# Designing a minibinder against a bacterial nucleotidyl transferase domain

The target was a bacterial polymerase nucleotidyl transferase domain-containing protein.

Target sequence: MEQKEILEGLRVYKKRFSKQYGILDIGVFGSVARGDYDNESDVDIVVRLQKQDLFLLAGLKYDLEETFHRSIDIVAYRDTMNPFLKKRIDREAVYV

Starting minibinder sequence: MKFSKKEILEGLDKGYEVWYEEMKETLSDEELEKAKKGVELIKRKITKDNLDQFAEQYSKYFNQ

Predicted structure:
Amino acid sequence: MEQKEILEGLRVYKKRFSKQYGILDIGVFGSVARGDYDNESDVDIVVRLQKQDLFLLAGLKYDLEETFHRSIDIVAYRDTMNPFLKKRIDREAVYV
Amino acid sequence: MKFSKKEILEGLDKGYEVWYEEMKETLSDEELEKAKKGVELIKRKITKDNLDQFAEQYSKYFNQ
């Protein structure tokens, strides 16, 4: 699965479900964003949610894994998140 | 960190039940079930080596 297919799938998902789940932004980071992705790597997803909610995040993880047939590592972006992860995401994330 | 693996797994289950009662009027049964299945995926990734990282990120959900 190519980077552009992942991004387009996220764009469709965001358009369809953003109001329902309170998704303000969603994107990829890590190997998919850098283009050094292989088919066995987890897809790293960052999402900004209107309300911080672990269980909505868990549901998004499940739904995206079913949609892409790939393992998804999903994180909620927050200003107070782990600063090393935040800096990495700020540097490399590709939002749809 | 101060939580055992058992406490974190139980906390996720209890947290889901509280969240379910809050959200069942807003979300469909399908959406509620997706969240439950997502919790199971998260639980599979929890190990003794990453407990503290998990608990720190989600600590508000483990206080009863």

All structures and outcomes described here were computed predictions, unverified by measurement.

## The second helix and the loop before it

Incorporating K34Y/L41W/Y61M was predicted to reduce affinity sharply. In the starting binder, Lys34 formed a salt bridge with target Asp63, Leu41 lay against target Lys61 and Tyr62, and Tyr61 hydrogen-bonded to the backbone of target Leu54. The substitutions removed a charge and a hydroxyl from those sites and added bulk at position 41, but the variant could not be placed reliably, leaving the cause open.

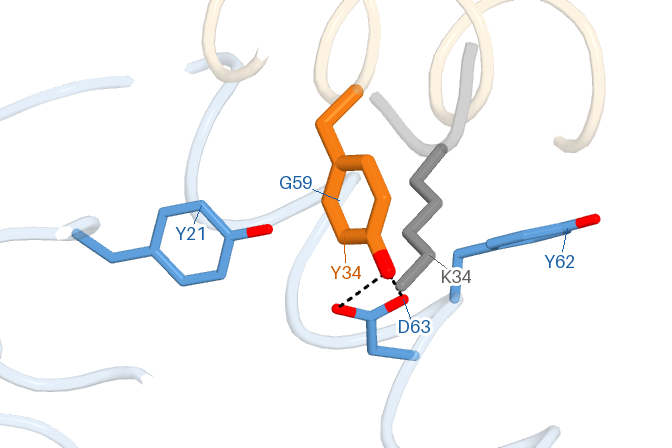
K34Y is shown with the old side chain in gray, the new one in orange, and target Tyr21, Gly59, Tyr62 and Asp63 in blue. These views use one predicted model apiece and draw its polar contacts as dashes; the text counts only contacts that most of the models share.

Predicted binding after L27R/A35L/Q57L deteriorated greatly. Binder Ala35 had rested on target Phe55, whereas Leu35 met target Gly59. Binder Leu57 reached target Leu54, and Arg27 found no lasting partner. Elsewhere, binder Trp19 lost its packing against target Asp53 and Leu56, while binder Gln53 reached target Ile74 and Val75. Such scattered changes suggested that the whole binder had shifted.

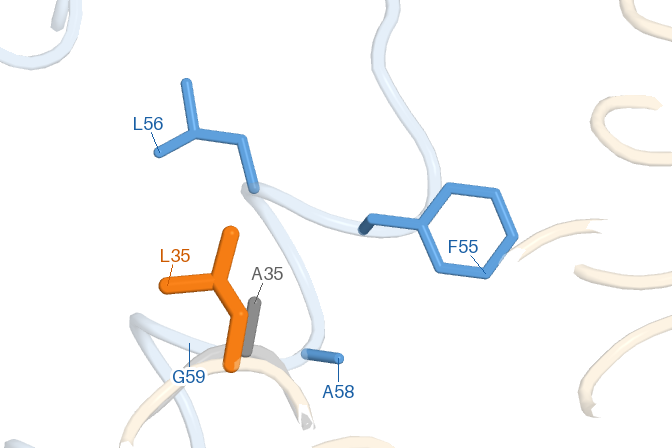
A35L is shown beside target Phe55, Leu56, Ala58 and Gly59.

In the L12M/L27F/E31D variant, the modelled association with the target was stronger than in the starting design, and it became the baseline. Binder Leu27 had only grazed target Leu56, but the larger Phe27 packed against both Leu56 and Tyr21 of the target. Binder Asp31 kept the glutamate's hydrogen bond to target Gln20 and added one to target Tyr21. Binder Met12 stayed marginal, and Trp19 lost contact with target Leu56. The ring and the shorter acid were both plausible contributors, though neither was tested alone.

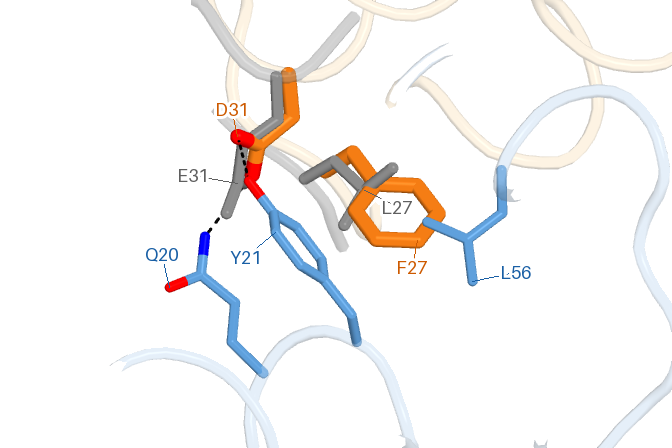
E31D and L27F are shown with target Gln20, Tyr21 and Leu56.

## The binder's N-terminus and first helix

Computed affinity following M1G turned out higher, and the substitution was carried forward. Neither methionine nor glycine at the binder's N-terminus made a steady contact with the target, so the contacts did not explain the gain.

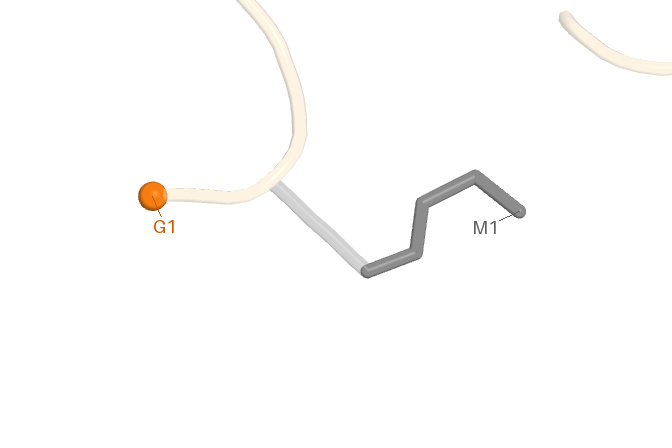
M1G is shown with the old binder laid onto the new pose and no target residue close enough to draw.

Variant E25N, modelled against the target, showed essentially no change in affinity and was not kept. Binder position 25 held no target residue before or after, which fitted the indifference to losing its negative charge.

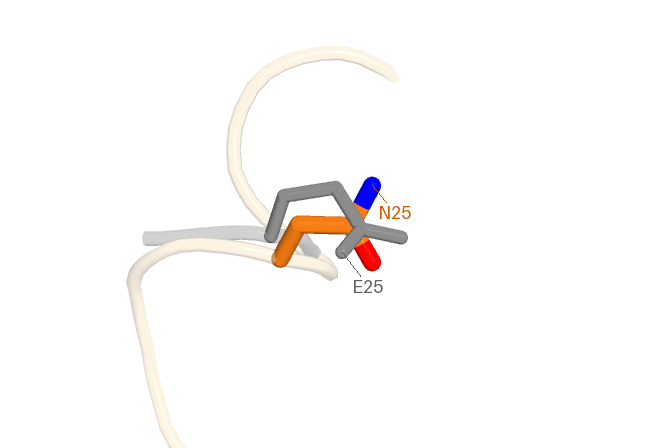
E25N is shown with no target residue close enough to draw.

Incorporating L9F was predicted to leave affinity about the same, so the baseline retained Leu9. This step exchanged one hydrophobic side chain for a larger one in the binder's first helix, and neither engaged the target.

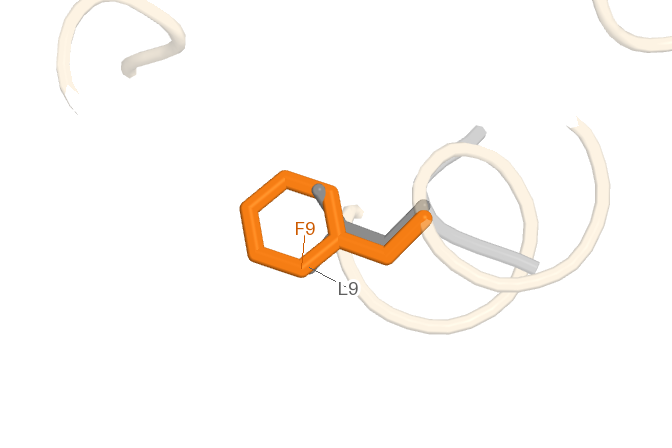
L9F is shown with no target residue in drawing range.

## Around target Tyr62

Predicted binding after F27I/K37M/G38W deteriorated severely. In the baseline, binder Phe27 packed against target Tyr21 and Leu56, binder Lys37 lay along target Tyr62, and binder Gly38 just brushed target Ala58 and Tyr62. Glycine lets a helix approach another surface closely, so tryptophan may have found no room. With no dependable arrangement for the variant, that remained an inference.

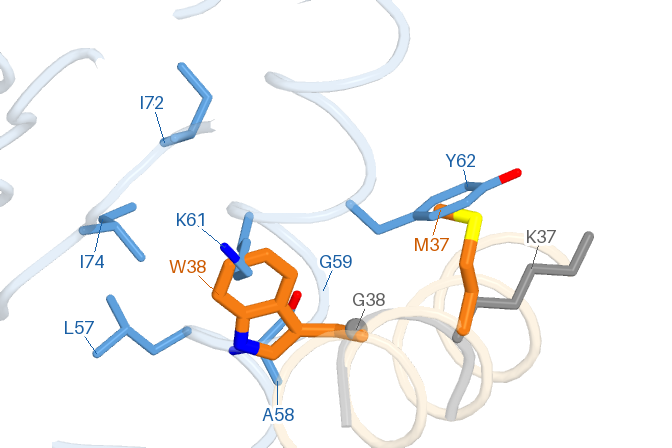
G38W and K37M are laid onto the earlier design's pose, near target Ala58, Gly59, Lys61 and Tyr62.

## The third helix and the periphery

In the Q53E variant, modelled binding was about as strong as in the baseline, which stayed in place. Binder Gln53 had no stable target partner, and the negatively charged glutamate found none either.

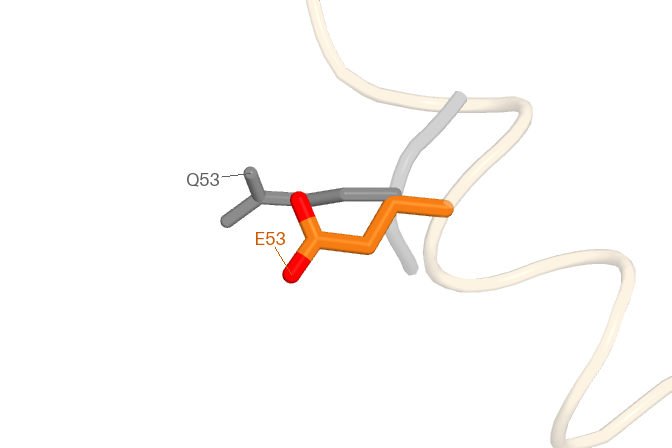
Q53E is shown with no target residue near enough to include.

Computed affinity following V18L/F54Y/F62L turned out higher, and all three substitutions entered the baseline. Binder position 18 lay in the first helix and positions 54 and 62 in the third, all without steady target contacts before or after. Better packing within the binder was conceivable, but the contacts offered no explanation.

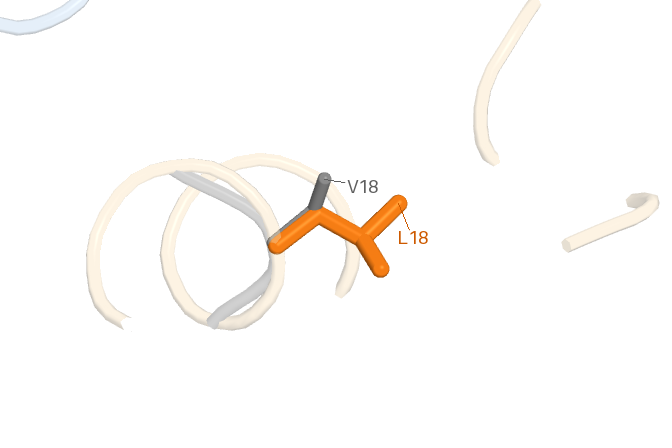
V18L is shown with no target residue close enough to draw.

Variant R44K/S59A/Y61V showed a loss in predicted affinity. Binder Tyr61 had packed against target Phe55, and the short, branched valine no longer did. Binder positions 44 and 59 had no persistent contacts in either form, making position 61 the likeliest cause.

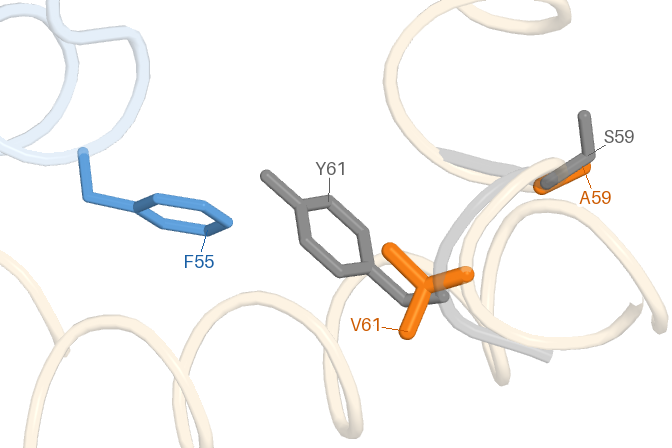
Y61V and S59A are shown with target Phe55.

Incorporating Y61V alone was also predicted to reduce affinity, and the baseline kept Tyr61. The contact with target Phe55 vanished again. This step showed that the valine was sufficient for a loss, probably because it lacked the reach and broad surface of an aromatic ring.

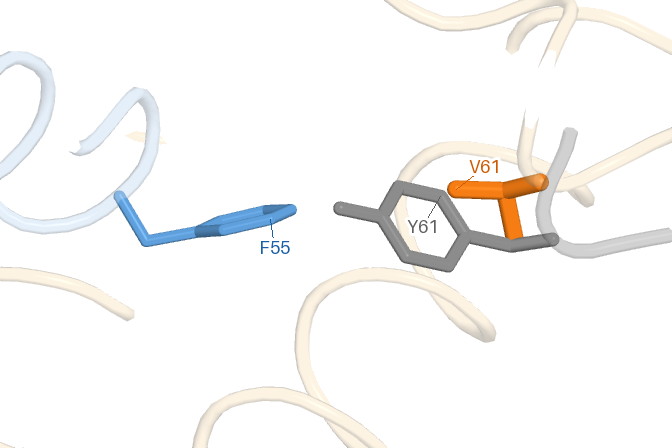
Y61V is shown beside target Phe55.

## Along the target helix from Phe55 to Tyr62

Modelled binding after A35G/G38L/L41S deteriorated greatly, and no trustworthy placement emerged. Binder Ala35 and Gly38 had sat lightly against the target helix near Ala58, while binder Leu41 covered target Lys61 and Tyr62. Leucine at 38 may have crowded that close approach, serine at 41 offered little hydrophobic surface, and glycine at 35 could have loosened the binder's helix.

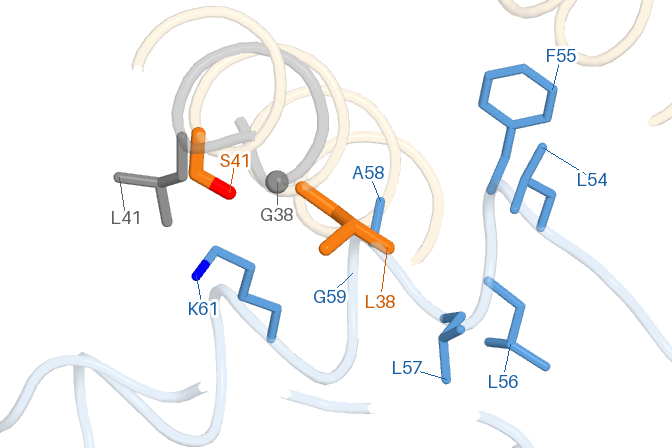
G38L and L41S are laid onto the earlier design's pose, beside target Leu54 through Gly59 and Lys61.

In the Y16I/K37W/G38W variant, the predicted association was far weaker than in the baseline. Binder Tyr16 had rested on target Phe55 and binder Lys37 on target Tyr62, but the variant's position was too uncertain to assign new contacts. A bulky replacement for binder Gly38 was again a suspect, although it always came with other substitutions.

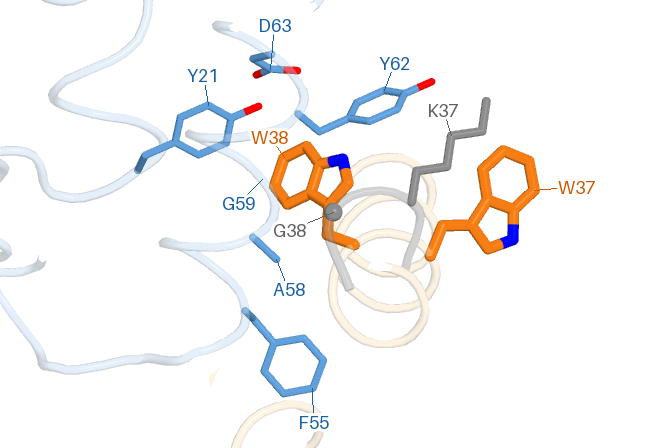
G38W and K37W are shown with target Tyr21, Phe55, Ala58, Gly59, Tyr62 and Asp63.

## The polar sites at target Gln20, Tyr21 and Asp53

Computed affinity following G15W/D31V/I42Q turned out much lower. Binder Val31 touched target Gln20 but could not reproduce the aspartate's hydrogen bonds to target Gln20 and Tyr21. Binder Ile42 had packed against target Ala58 and Lys61, whereas polar Gln42 only skimmed that alanine. Binder Lys45 also lost its salt bridge to target Asp42. New packing, including binder Trp15 on target Phe55, apparently did not compensate.

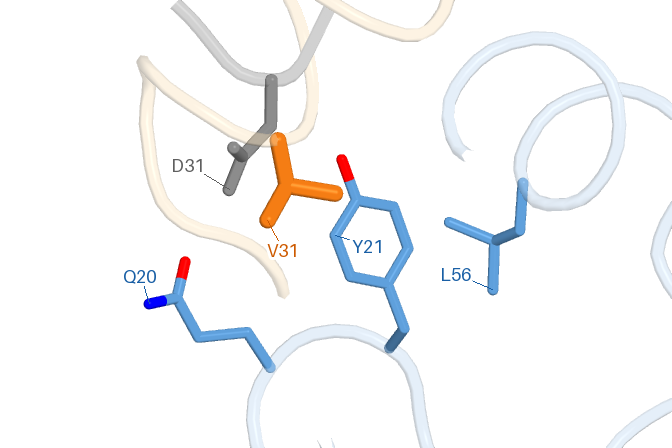
D31V is shown with target Gln20, Tyr21 and Leu56.

Variant W19R/D31E/R44K, modelled against the target, showed a large loss in affinity. Binder Trp19 had both hydrogen-bonded to and packed against target Asp53. Arg19 formed a salt bridge there instead and still touched target Phe55. Binder Glu31 lost hold of target Tyr21, binder Tyr61 left target Phe55, and position 44 remained unengaged. A flexible charged side chain may have been a poor replacement for the rigid indole ring.

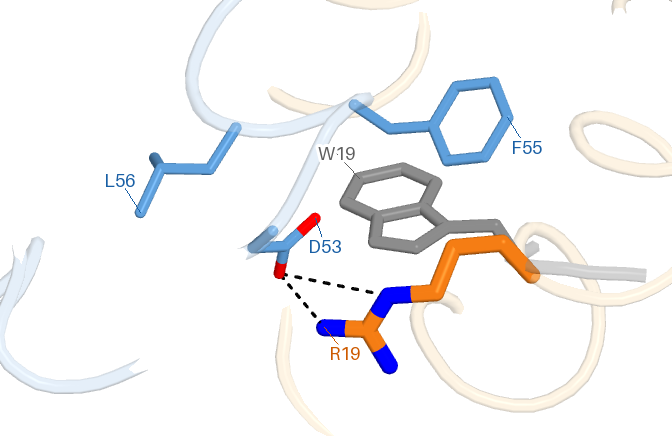
W19R is shown with target Asp53, Phe55 and Leu56.

Incorporating I8V/W19R/K60A was predicted to reduce affinity steeply. Binder Arg19 again paired with target Asp53 and met target Phe55, but it also sat near the like charge of target Lys51. Binder Asp31 was retained this time, and positions 8 and 60 had no steady target contacts. That strengthened the case against arginine without isolating it.

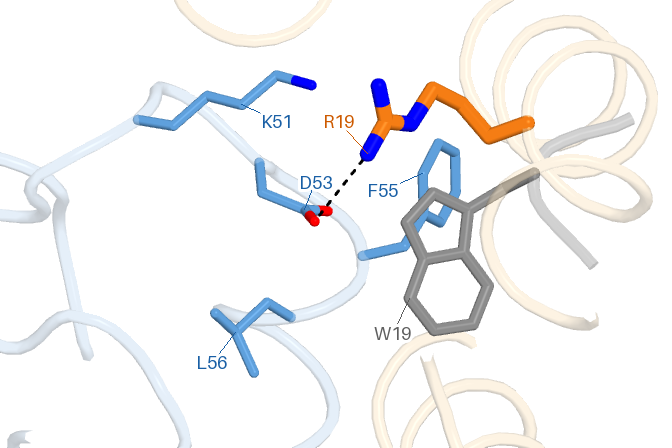
W19R is shown with target Lys51, Asp53, Phe55 and Leu56.

## The hydrophobic patch at target Leu54, Phe55 and Leu56

Predicted binding after V39Y/Q57V/Y61M deteriorated sharply. In the baseline, binder Val39 and Tyr61 both packed against target Phe55, and binder Gln57 by now lay against target Leu54. The variant had no convincing bound arrangement. Tyrosine may have overfilled the space at 39, while methionine removed the aromatic ring at 61.

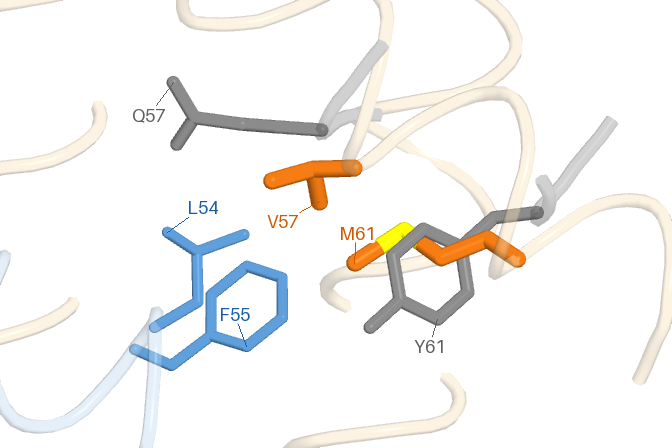
Y61M and Q57V are laid onto the earlier design's pose, beside target Leu54 and Phe55.

In the F27Y/D31I/V39F variant, modelled binding was far weaker than in the baseline. Binder Tyr27 still met target Leu56, and binder Phe39 still met target Phe55. Binder Ile31, however, offered only packing to target Gln20 and Tyr21 in place of hydrogen bonds. Farther along, binder Leu41 left target Lys61, and binder Lys45 lost its links to target Asp42 and Ser71, suggesting that the second helix had been displaced.

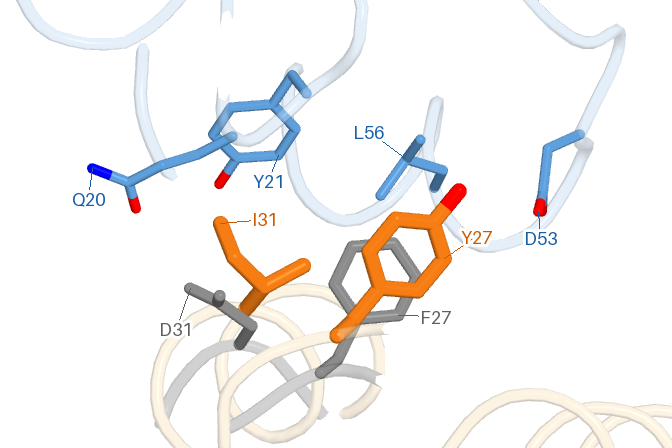
D31I and F27Y are shown with target Gln20, Tyr21, Asp53 and Leu56.

## The interface as a whole

The best design carried M1G/L12M/V18L/L27F/E31D/F54Y/F62L. It was predicted to bind far better than the starting design, with a confidently modelled interface.

Final sequence: GKFSKKEILEGMDKGYELWYEEMKETFSDEDLEKAKKGVELIKRKITKDNLDQYAEQYSKYLNQ

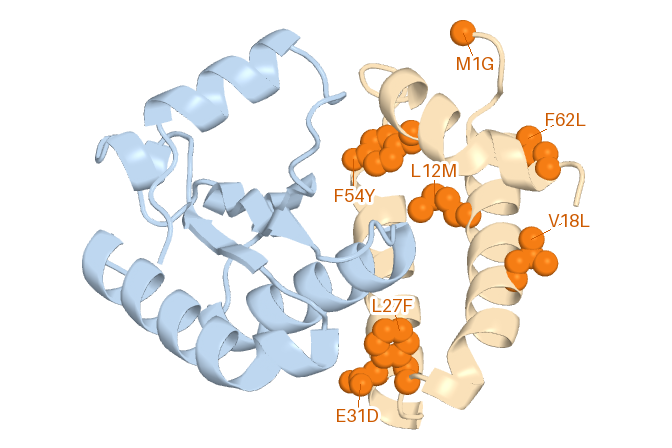
The final complex is shown with the target in pale blue, the binder in pale orange, and side chains that differ from the start as orange spheres.

The predictions favored a binder that surrounded target Phe55 with aromatic side chains, namely Tyr16, Trp19, Tyr58 and Tyr61, alongside a compact Val39. Binder Phe27 and Gln57 extended this cover to target Leu56 and Leu54, respectively. Along the same target helix, the preferred arrangement kept binder positions 35 and 38 small, with Leu41, Ile42 and the aliphatic stem of Lys37 covering target Ala58, Lys61 and Tyr62.

Around that core, the predictions favored matched polar groups: a short acid at binder position 31 for target Gln20 and Tyr21, an indole hydrogen bond from position 19 to target Asp53, a positive charge at 34 for target Asp63, and another at 45 for target Asp42, Asp73 and Ser71.

They disfavored valine at binder position 61, along with variants carrying bulk at 35, 38 or 39, hydrophobic residues at 31, polar residues at 41 or 42, or arginine at 19. Among these, only Y61V was tested alone, so the other cautions remained inferences from combined substitutions. Some predicted gains came from positions with no steady target contact, which made those worth exploring while the core was held intact.